# Designing a minibinder against a DUF1934 protein

The surface covered by this binder, on a DUF1934 domain-containing protein from Salisediminibacterium, consists mostly of beta strands and the loops between them. It mixes aromatic and aliphatic side chains with charged ones, many of them acidic.

Target sequence: MTHKGQAVHVRIHTLITDGDRQESHTMEAGGRLLQGSGLLVIRFTEPKEAGERPTTQQIKCTESEMTVRRQGQVTMNQRFSEGVTTEGVYETPELRMPMETTTTRLSQEWDDVSGRGEIALSYDLVLQGEKTGRYDMTITLKEATAT

Starting minibinder, 93 residues: DPKEFKRLLIRAFIYYMFGKPSEEEEPLDELLEAISNPGAFSFSPDDDSEEFLAQLEALLRLIYKRFASKMSKSEKKAFSRAINLVAQALAAR

In silico complex, binder last:
Amino acid sequence: MTHKGQAVHVRIHTLITDGDRQESHTMEAGGRLLQGSGLLVIRFTEPKEAGERPTTQQIKCTESEMTVRRQGQVTMNQRFSEGVTTEGVYETPELRMPMETTTTRLSQEWDDVSGRGEIALSYDLVLQGEKTGRYDMTITLKEATAT
Amino acid sequence: DPKEFKRLLIRAFIYYMFGKPSEEEEPLDELLEAISNPGAFSFSPDDDSEEFLAQLEALLRLIYKRFASKMSKSEKKAFSRAINLVAQALAAR
């Protein structure tokens, strides 16, 4: 298939809660969206730090499962499945960090009329045997006006 | 406390993972305070696994590489000392 999808603006907001501590992070990028038959595939290049190689990200989201694949300065592959504990790994040239996620919520929607969509994902993350908190992620998609 | 130090390091790594810090946040400040107090942590080849020590060294080097420009001279020295302690413990295995 040669279809490249449509241009979208991607906003990812993650709220991290760990006991009394709470913080949030936001990332925005221009990207591409393919959608159909209950599937959303989003591709974008992450904003990069000075001196790092670019990292591309692909998010595949069905009704029940989401995968995040990152390649470049960071190599990462993580699967999220509602009600399930799954494993992944976060790698840089310096570091390999195994990850465990337990997914408590996953939903996705795209509205062709408005050109807007959202993925909501909630999970608990364990790194090196340490619970690091609850992560509530919202991915907001908007059709780009300048194709 | 080596467990607490590991937890602070993992918090600083999460901060790194989820995007650029726009402003200095408490997890990095806590780590820098802990690392500046050498009595607050120790590493043992007998008590800590090779995998744990190697990952800890990698985390320290990664955080140092990313945030050294925001550290004082004494904080950089404390960081180098911590890396050396972990490397020594790893080498003694």

Nothing was measured in a lab: all structures and outcomes here are computed predictions.

At the start, the binder's first helix set F13 against target Y90, L95, M97 and L127, and F18 in the following loop met target T14, H25 and Y135. The third helix added nonpolar contacts, hydrogen bonds and salt bridges. Each step made substitutions in the running best and was compared with it. Below, residues belong to the binder unless marked as the target's.

1. I14->K/A58->L ranked about level with the start and was not kept. In the first helix, I14 had rested against target T132. Lysine preserved that contact, hydrogen-bonded to the same residue's backbone and formed a salt bridge with target D18. In the third helix, L58 reached target E94 as well as L95. However, F13 lost target L95 and F18 lost target T14, so gains and losses may have cancelled.

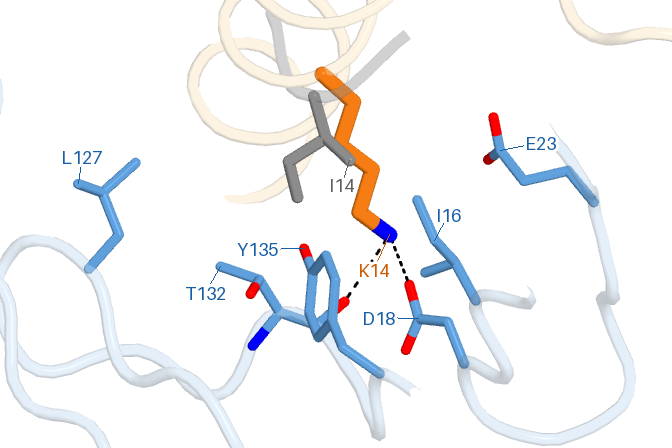
I14->K near target D18 and T132, with the old side chain in gray, the new one in orange and target residues in blue. Throughout, dashed lines are the polar contacts of just the one model drawn; the text counts only contacts that most of the models share.

2. R11->Y ranked worse, leaving the start as the running best. This first-helix arginine had lain against target R21, placing positive charges close together. Tyrosine removed that repulsion, but the variant could not be placed reliably on the target, so its contacts offered no explanation.

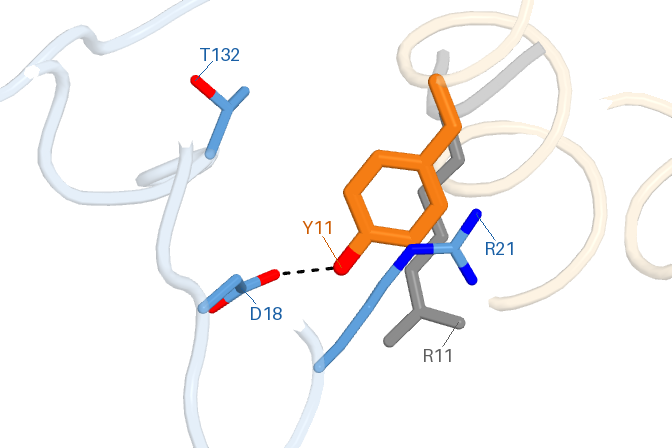
R11->Y with target D18, R21 and T132.

3. The predicted effect of K6->Y/Q55->S was neutral, and the pair was set aside. K6 in the first helix had leaned on target E130, whereas tyrosine only grazed target Q128 and E130. In the third helix, the shorter serine retained glutamine's hydrogen bond to target Q128 but lost the one to the backbone of target R96. A new contact between L62 and target L95 may have compensated.

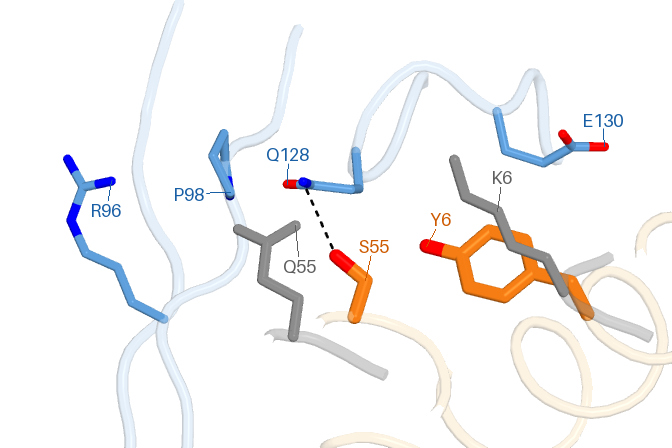
K6->Y and Q55->S with target R96, Q128 and E130.

4. F13->V/I14->Y ranked far lower and was discarded. In the first helix, it shrank the side chain lying against target Y90, L95, M97 and L127, and enlarged the one beside target T132. No dependable binding geometry emerged. Valine may have left the hydrophobic patch underfilled, or tyrosine may have crowded the interface; the step could not separate these.

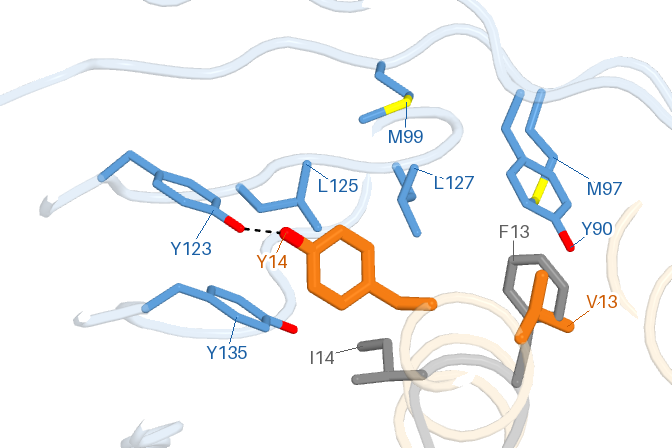
F13->V and I14->Y with target Y90, M97, L127 and Y135.

5. I10->L/G19->P ranked better and became the running best. In the first helix, leucine extended isoleucine's contact with target E130 to target L127 and T132. In the loop, glycine had only brushed target H25, while proline made a backbone hydrogen bond to it and settled against target M27 and E46. Nearby K20 gained target K48. Both fuller packing and a stiffer loop could have helped, though neither substitution was tested alone.

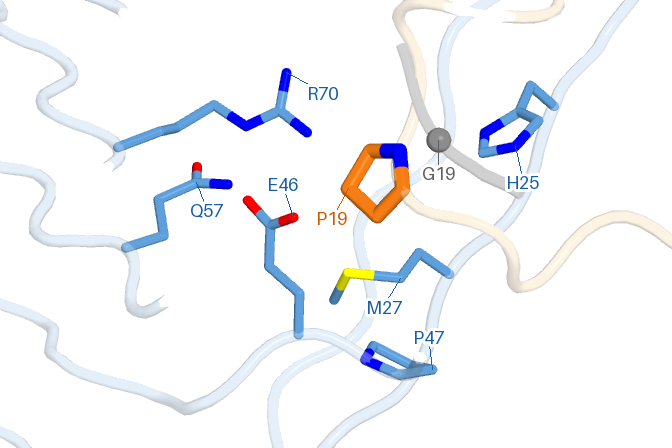
G19->P with target H25, M27 and E46, the old binder overlaid on the new pose.

6. F13->H/P27->N was computed to be strongly unfavorable and was dropped. P27 in the second helix had touched target E23, and F13 had covered the nonpolar patch around target M97. The variant's position on the target was uncertain. Histidine is a ring too, but a more polar one that probably suited this patch poorly. With step 4, this suggested a need for phenylalanine, although another substitution was present each time.

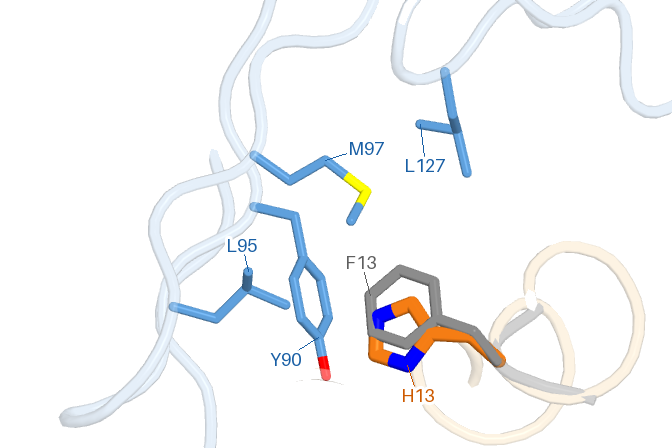
F13->H with target Y90, L95, M97 and L127.

7. P21->K left the ranking essentially unchanged and was not adopted. The loop proline had sat against target H25, while lysine only skimmed target T26. P19 also lost its backbone hydrogen bond to target H25, and K20 lost target K48 and E49. The contacts did not explain why these losses cost so little.

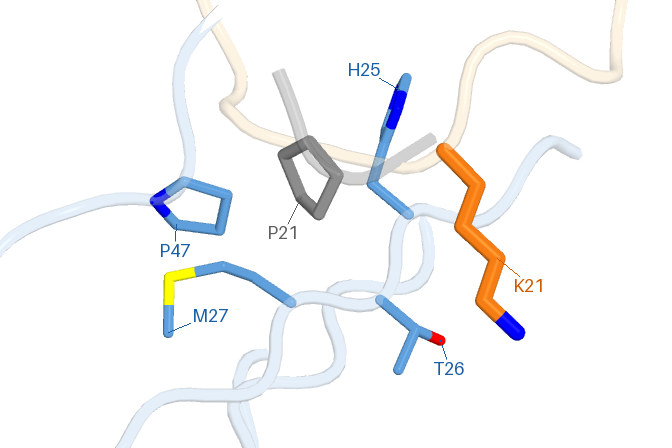
P21->K with target H25, T26, M27 and P47.

8. For R11->D/M17->L, the predicted effect was negative, and the running best stood. Reversing the charge at position 11 in the first helix created a salt bridge with target R21, but turned the bridge with target D18 into a meeting of negative charges. R7 lost its own bridge to target D18 too. Further along the helix, leucine preserved methionine's contacts with target R70 and Y90 and added target M99, making the aspartate the likelier, though unproven, cause.

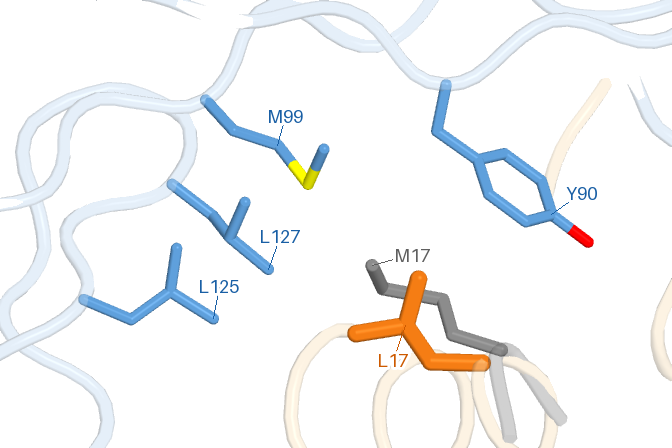
M17->L with target Y90, M99, L125 and L127.

9. I14->A ranked higher and was carried forward. Isoleucine had contacted target L127, T132 and Y135, of which alanine retained only T132. Its neighbors rearranged: L10 gained target Q128, R11 pressed against target D18 and Y15 reached target I16, while F13 lost target L127 and F18 lost target I16. The small side chain may have let the first helix sit more comfortably on the strands, and alanine also favors helical structure.

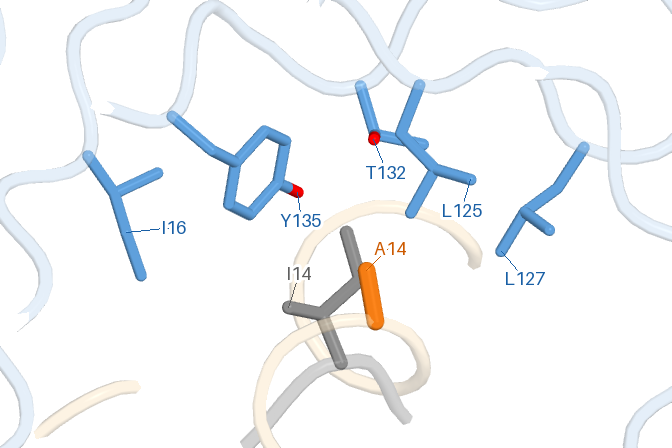
I14->A with target I16, L127, T132 and Y135.

10. L59->M/A82->M was computed to be favorable, giving a new running best. In the third helix, L59 had made only glancing contact with target M97 and Q128. The longer, flexible methionine nestled against target M97, and Q55 recovered its hydrogen bonds to target Q128 and the target R96 backbone, although K65 lost its salt bridge with target E94. Position 82, in the fourth helix, had no persistent target contact before or after. That pointed to M59, without excluding an effect of M82 on the fold.

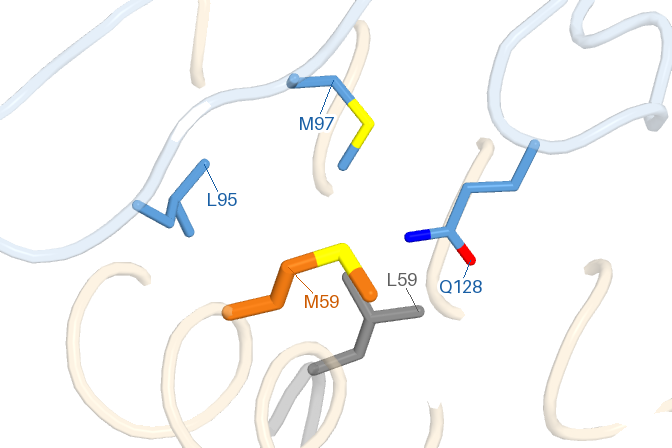
L59->M with target L95, M97 and Q128.

11. K20->Y/P21->R ranked lower and was rejected. K20 in the binder's loop had lain along target P47, K48 and E49, whereas tyrosine sat against target T14 and H25. Arginine replaced proline's contact with target H25 with only faint touches. F18 lost target T14, and Y15 lost its hydrogen bond to the backbone of target S24. The tyrosine may have competed with F18 for the same surface.

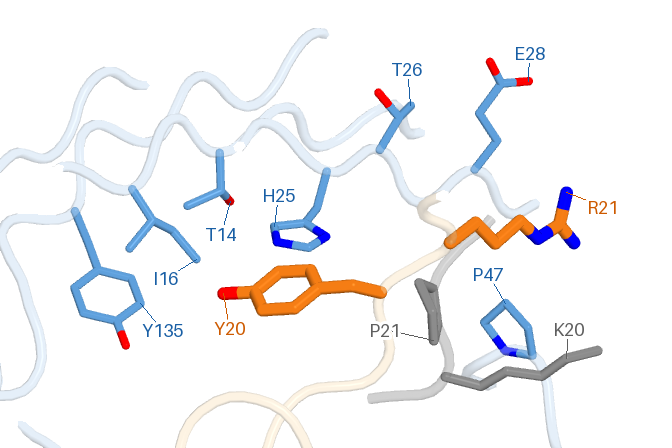
K20->Y and P21->R with target T14, H25, T26 and P47, the old binder overlaid on the new pose.

12. R11->M/E26->L was computed to be neutral, so neither substitution was retained. Methionine lay against target D18 and T132, giving up both arginine's salt bridge with target D18 and its repulsion from target R21, which plausibly balanced out. In the second helix, E26 had scarcely reached target R21, and leucine found no lasting partner.

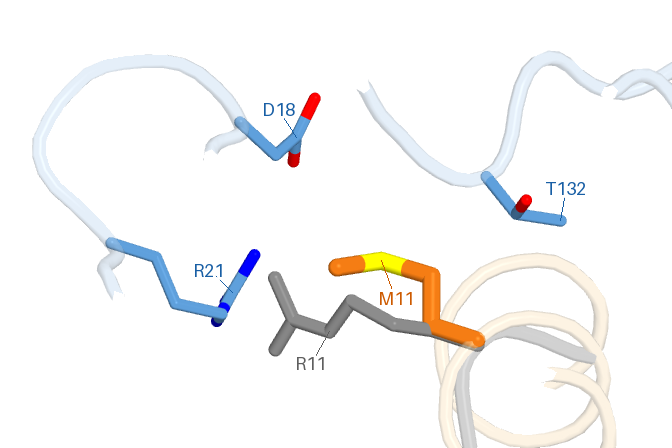
R11->M with target D18, R21 and T132.

13. With E26->Q, the design ranked about the same, and the running best stayed. Removing this second-helix charge exchanged a marginal contact with target R21 for a marginal one with target E23. As in step 12, the glutamate seemed to contribute little at this stage.

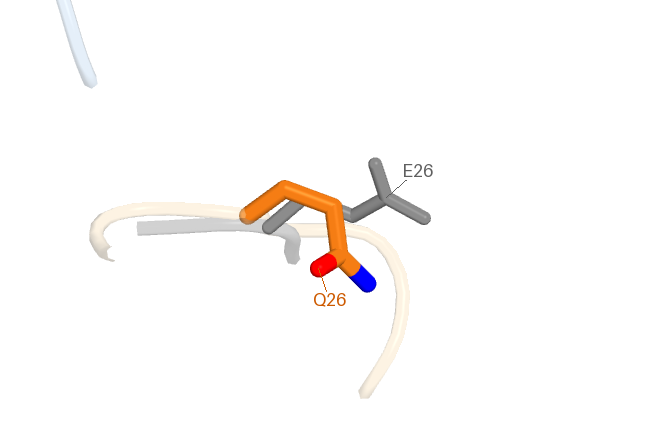
E26->Q, with no target residue near enough to be drawn.

14. The predicted effect of L10->I/F18->S was strongly negative, and the pair was discarded. In the first helix, isoleucine touched the same target residues as leucine: L127, Q128 and E130. In the loop, F18 had spanned target T14, H25 and Y135, but serine reached only H25. Replacing a large hydrophobic ring with a small polar group was the likelier cause, though it was not isolated.

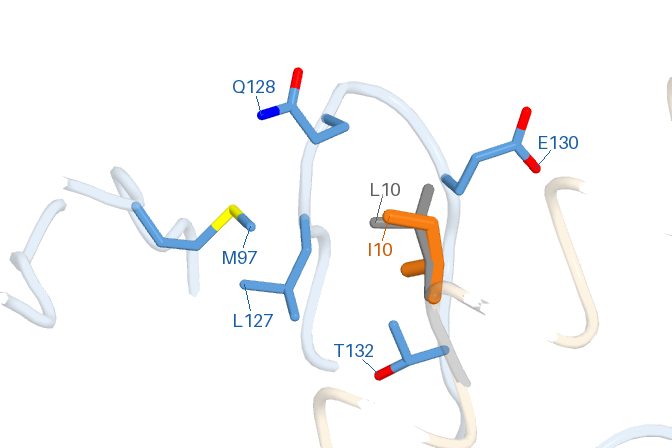
L10->I with target L127, Q128 and E130.

15. R11->L/R66->K ranked on a par with the running best and was not kept. Like methionine earlier, leucine at position 11 rested on target D18 and T132, shedding attraction and repulsion together. In the third helix, R66 had only grazed target E52, and lysine made no stable contact, so there was probably little to lose there.

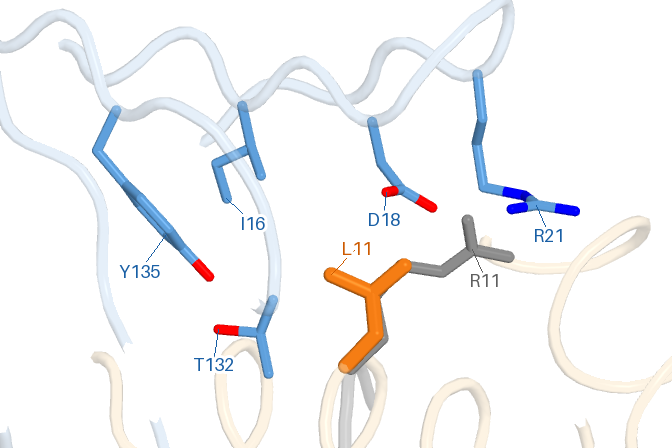
R11->L with target D18, R21 and T132.

16. E25->S/R66->K had a positive predicted effect and became the running best. E25 in the loop had hovered at the edge of target S24, H25 and T26. Serine tucked against target E23, Y15 also gained that residue, and F18 regained target I16. This time, K66 in the third helix formed a salt bridge with target E52. Removing a negative charge near target E23 may have eased the fit. The same lysine had brought no gain in step 15, but with a different partner, so the credit remained uncertain.

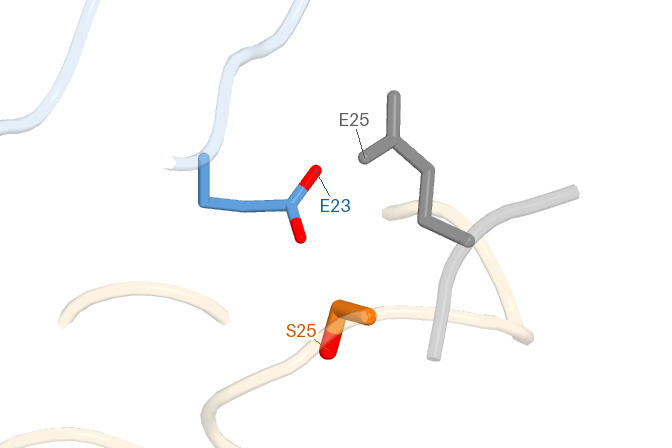
E25->S with target E23, the old binder overlaid on the new pose.

17. F18->L/K65->R made no appreciable difference to the ranking and was not taken up. In the loop, leucine held target H25 but gave up phenylalanine's contacts with target T14, I16 and Y135. In the third helix, arginine formed a salt bridge with target E94, where K65 had lacked a regular partner. Serine at position 18 had also kept only target H25, so that contact could not explain the contrast with step 14. Leucine's hydrophobic bulk may have sufficed, or the new bridge may have offset a loss.

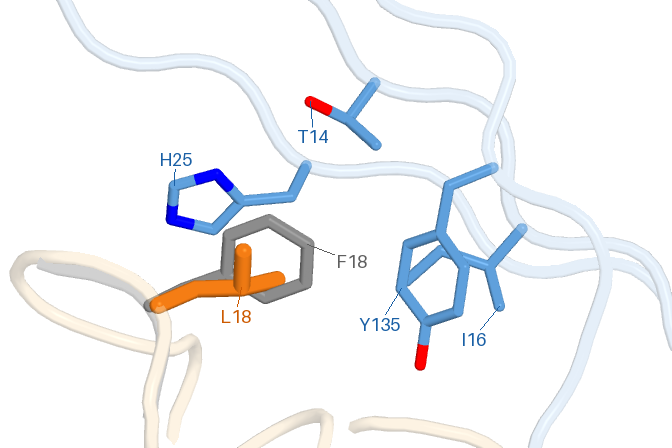
F18->L with target T14, I16, H25 and Y135.

The best design overall came from step 16 and carried I10->L/I14->A/G19->P/E25->S/L59->M/R66->K/A82->M. It ranked far better than the start, and its interface was predicted with confidence.

Final sequence: DPKEFKRLLLRAFAYYMFPKPSEESEPLDELLEAISNPGAFSFSPDDDSEEFLAQLEAMLRLIYKKFASKMSKSEKKAFSRMINLVAQALAAR

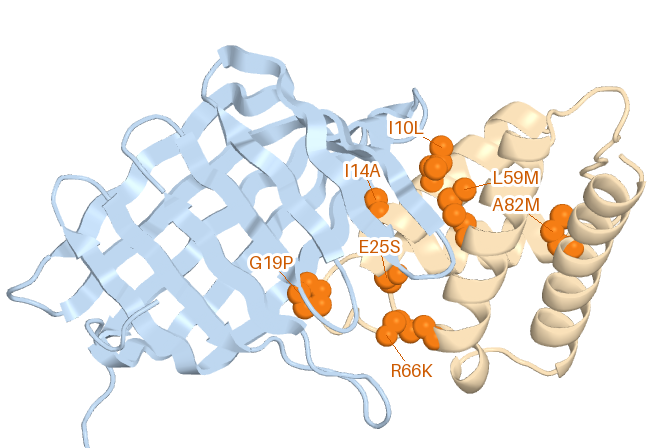
The final complex, with the target in pale blue, the binder in pale orange and side chains that differ from the start as orange spheres.

For this target, the predictions favored hydrophobic cover over the patch formed by its Y90, L95, M97 and L127. F13 sat at the center, supported by L10, M17 and M59, while neighboring position 14 did best with a small alanine. Near target T14, I16, H25 and Y135, they favored a sizeable nonpolar side chain at position 18: phenylalanine, or leucine when accompanied by R65. The preferred loop also had a rigid P19, K20 along target P47 to E49, and a small, uncharged S25 beside target E23. Most of these preferences were inferred from paired substitutions.

Polar contacts completed the modelled interface, with R7 and R11 paired to target D18, E30 to target R21, K66 to target E52, and Q55 hydrogen-bonded to target R96 and Q128. Positions 11 and 26 tolerated some uncharged replacements, and a new salt bridge did not guarantee a higher rank. The predictions argued against tyrosine at position 11, and against the pairs R11->D/M17->L and K20->Y/P21->R. They most strongly disfavored designs with a smaller or more polar residue at position 13, or with serine at position 18.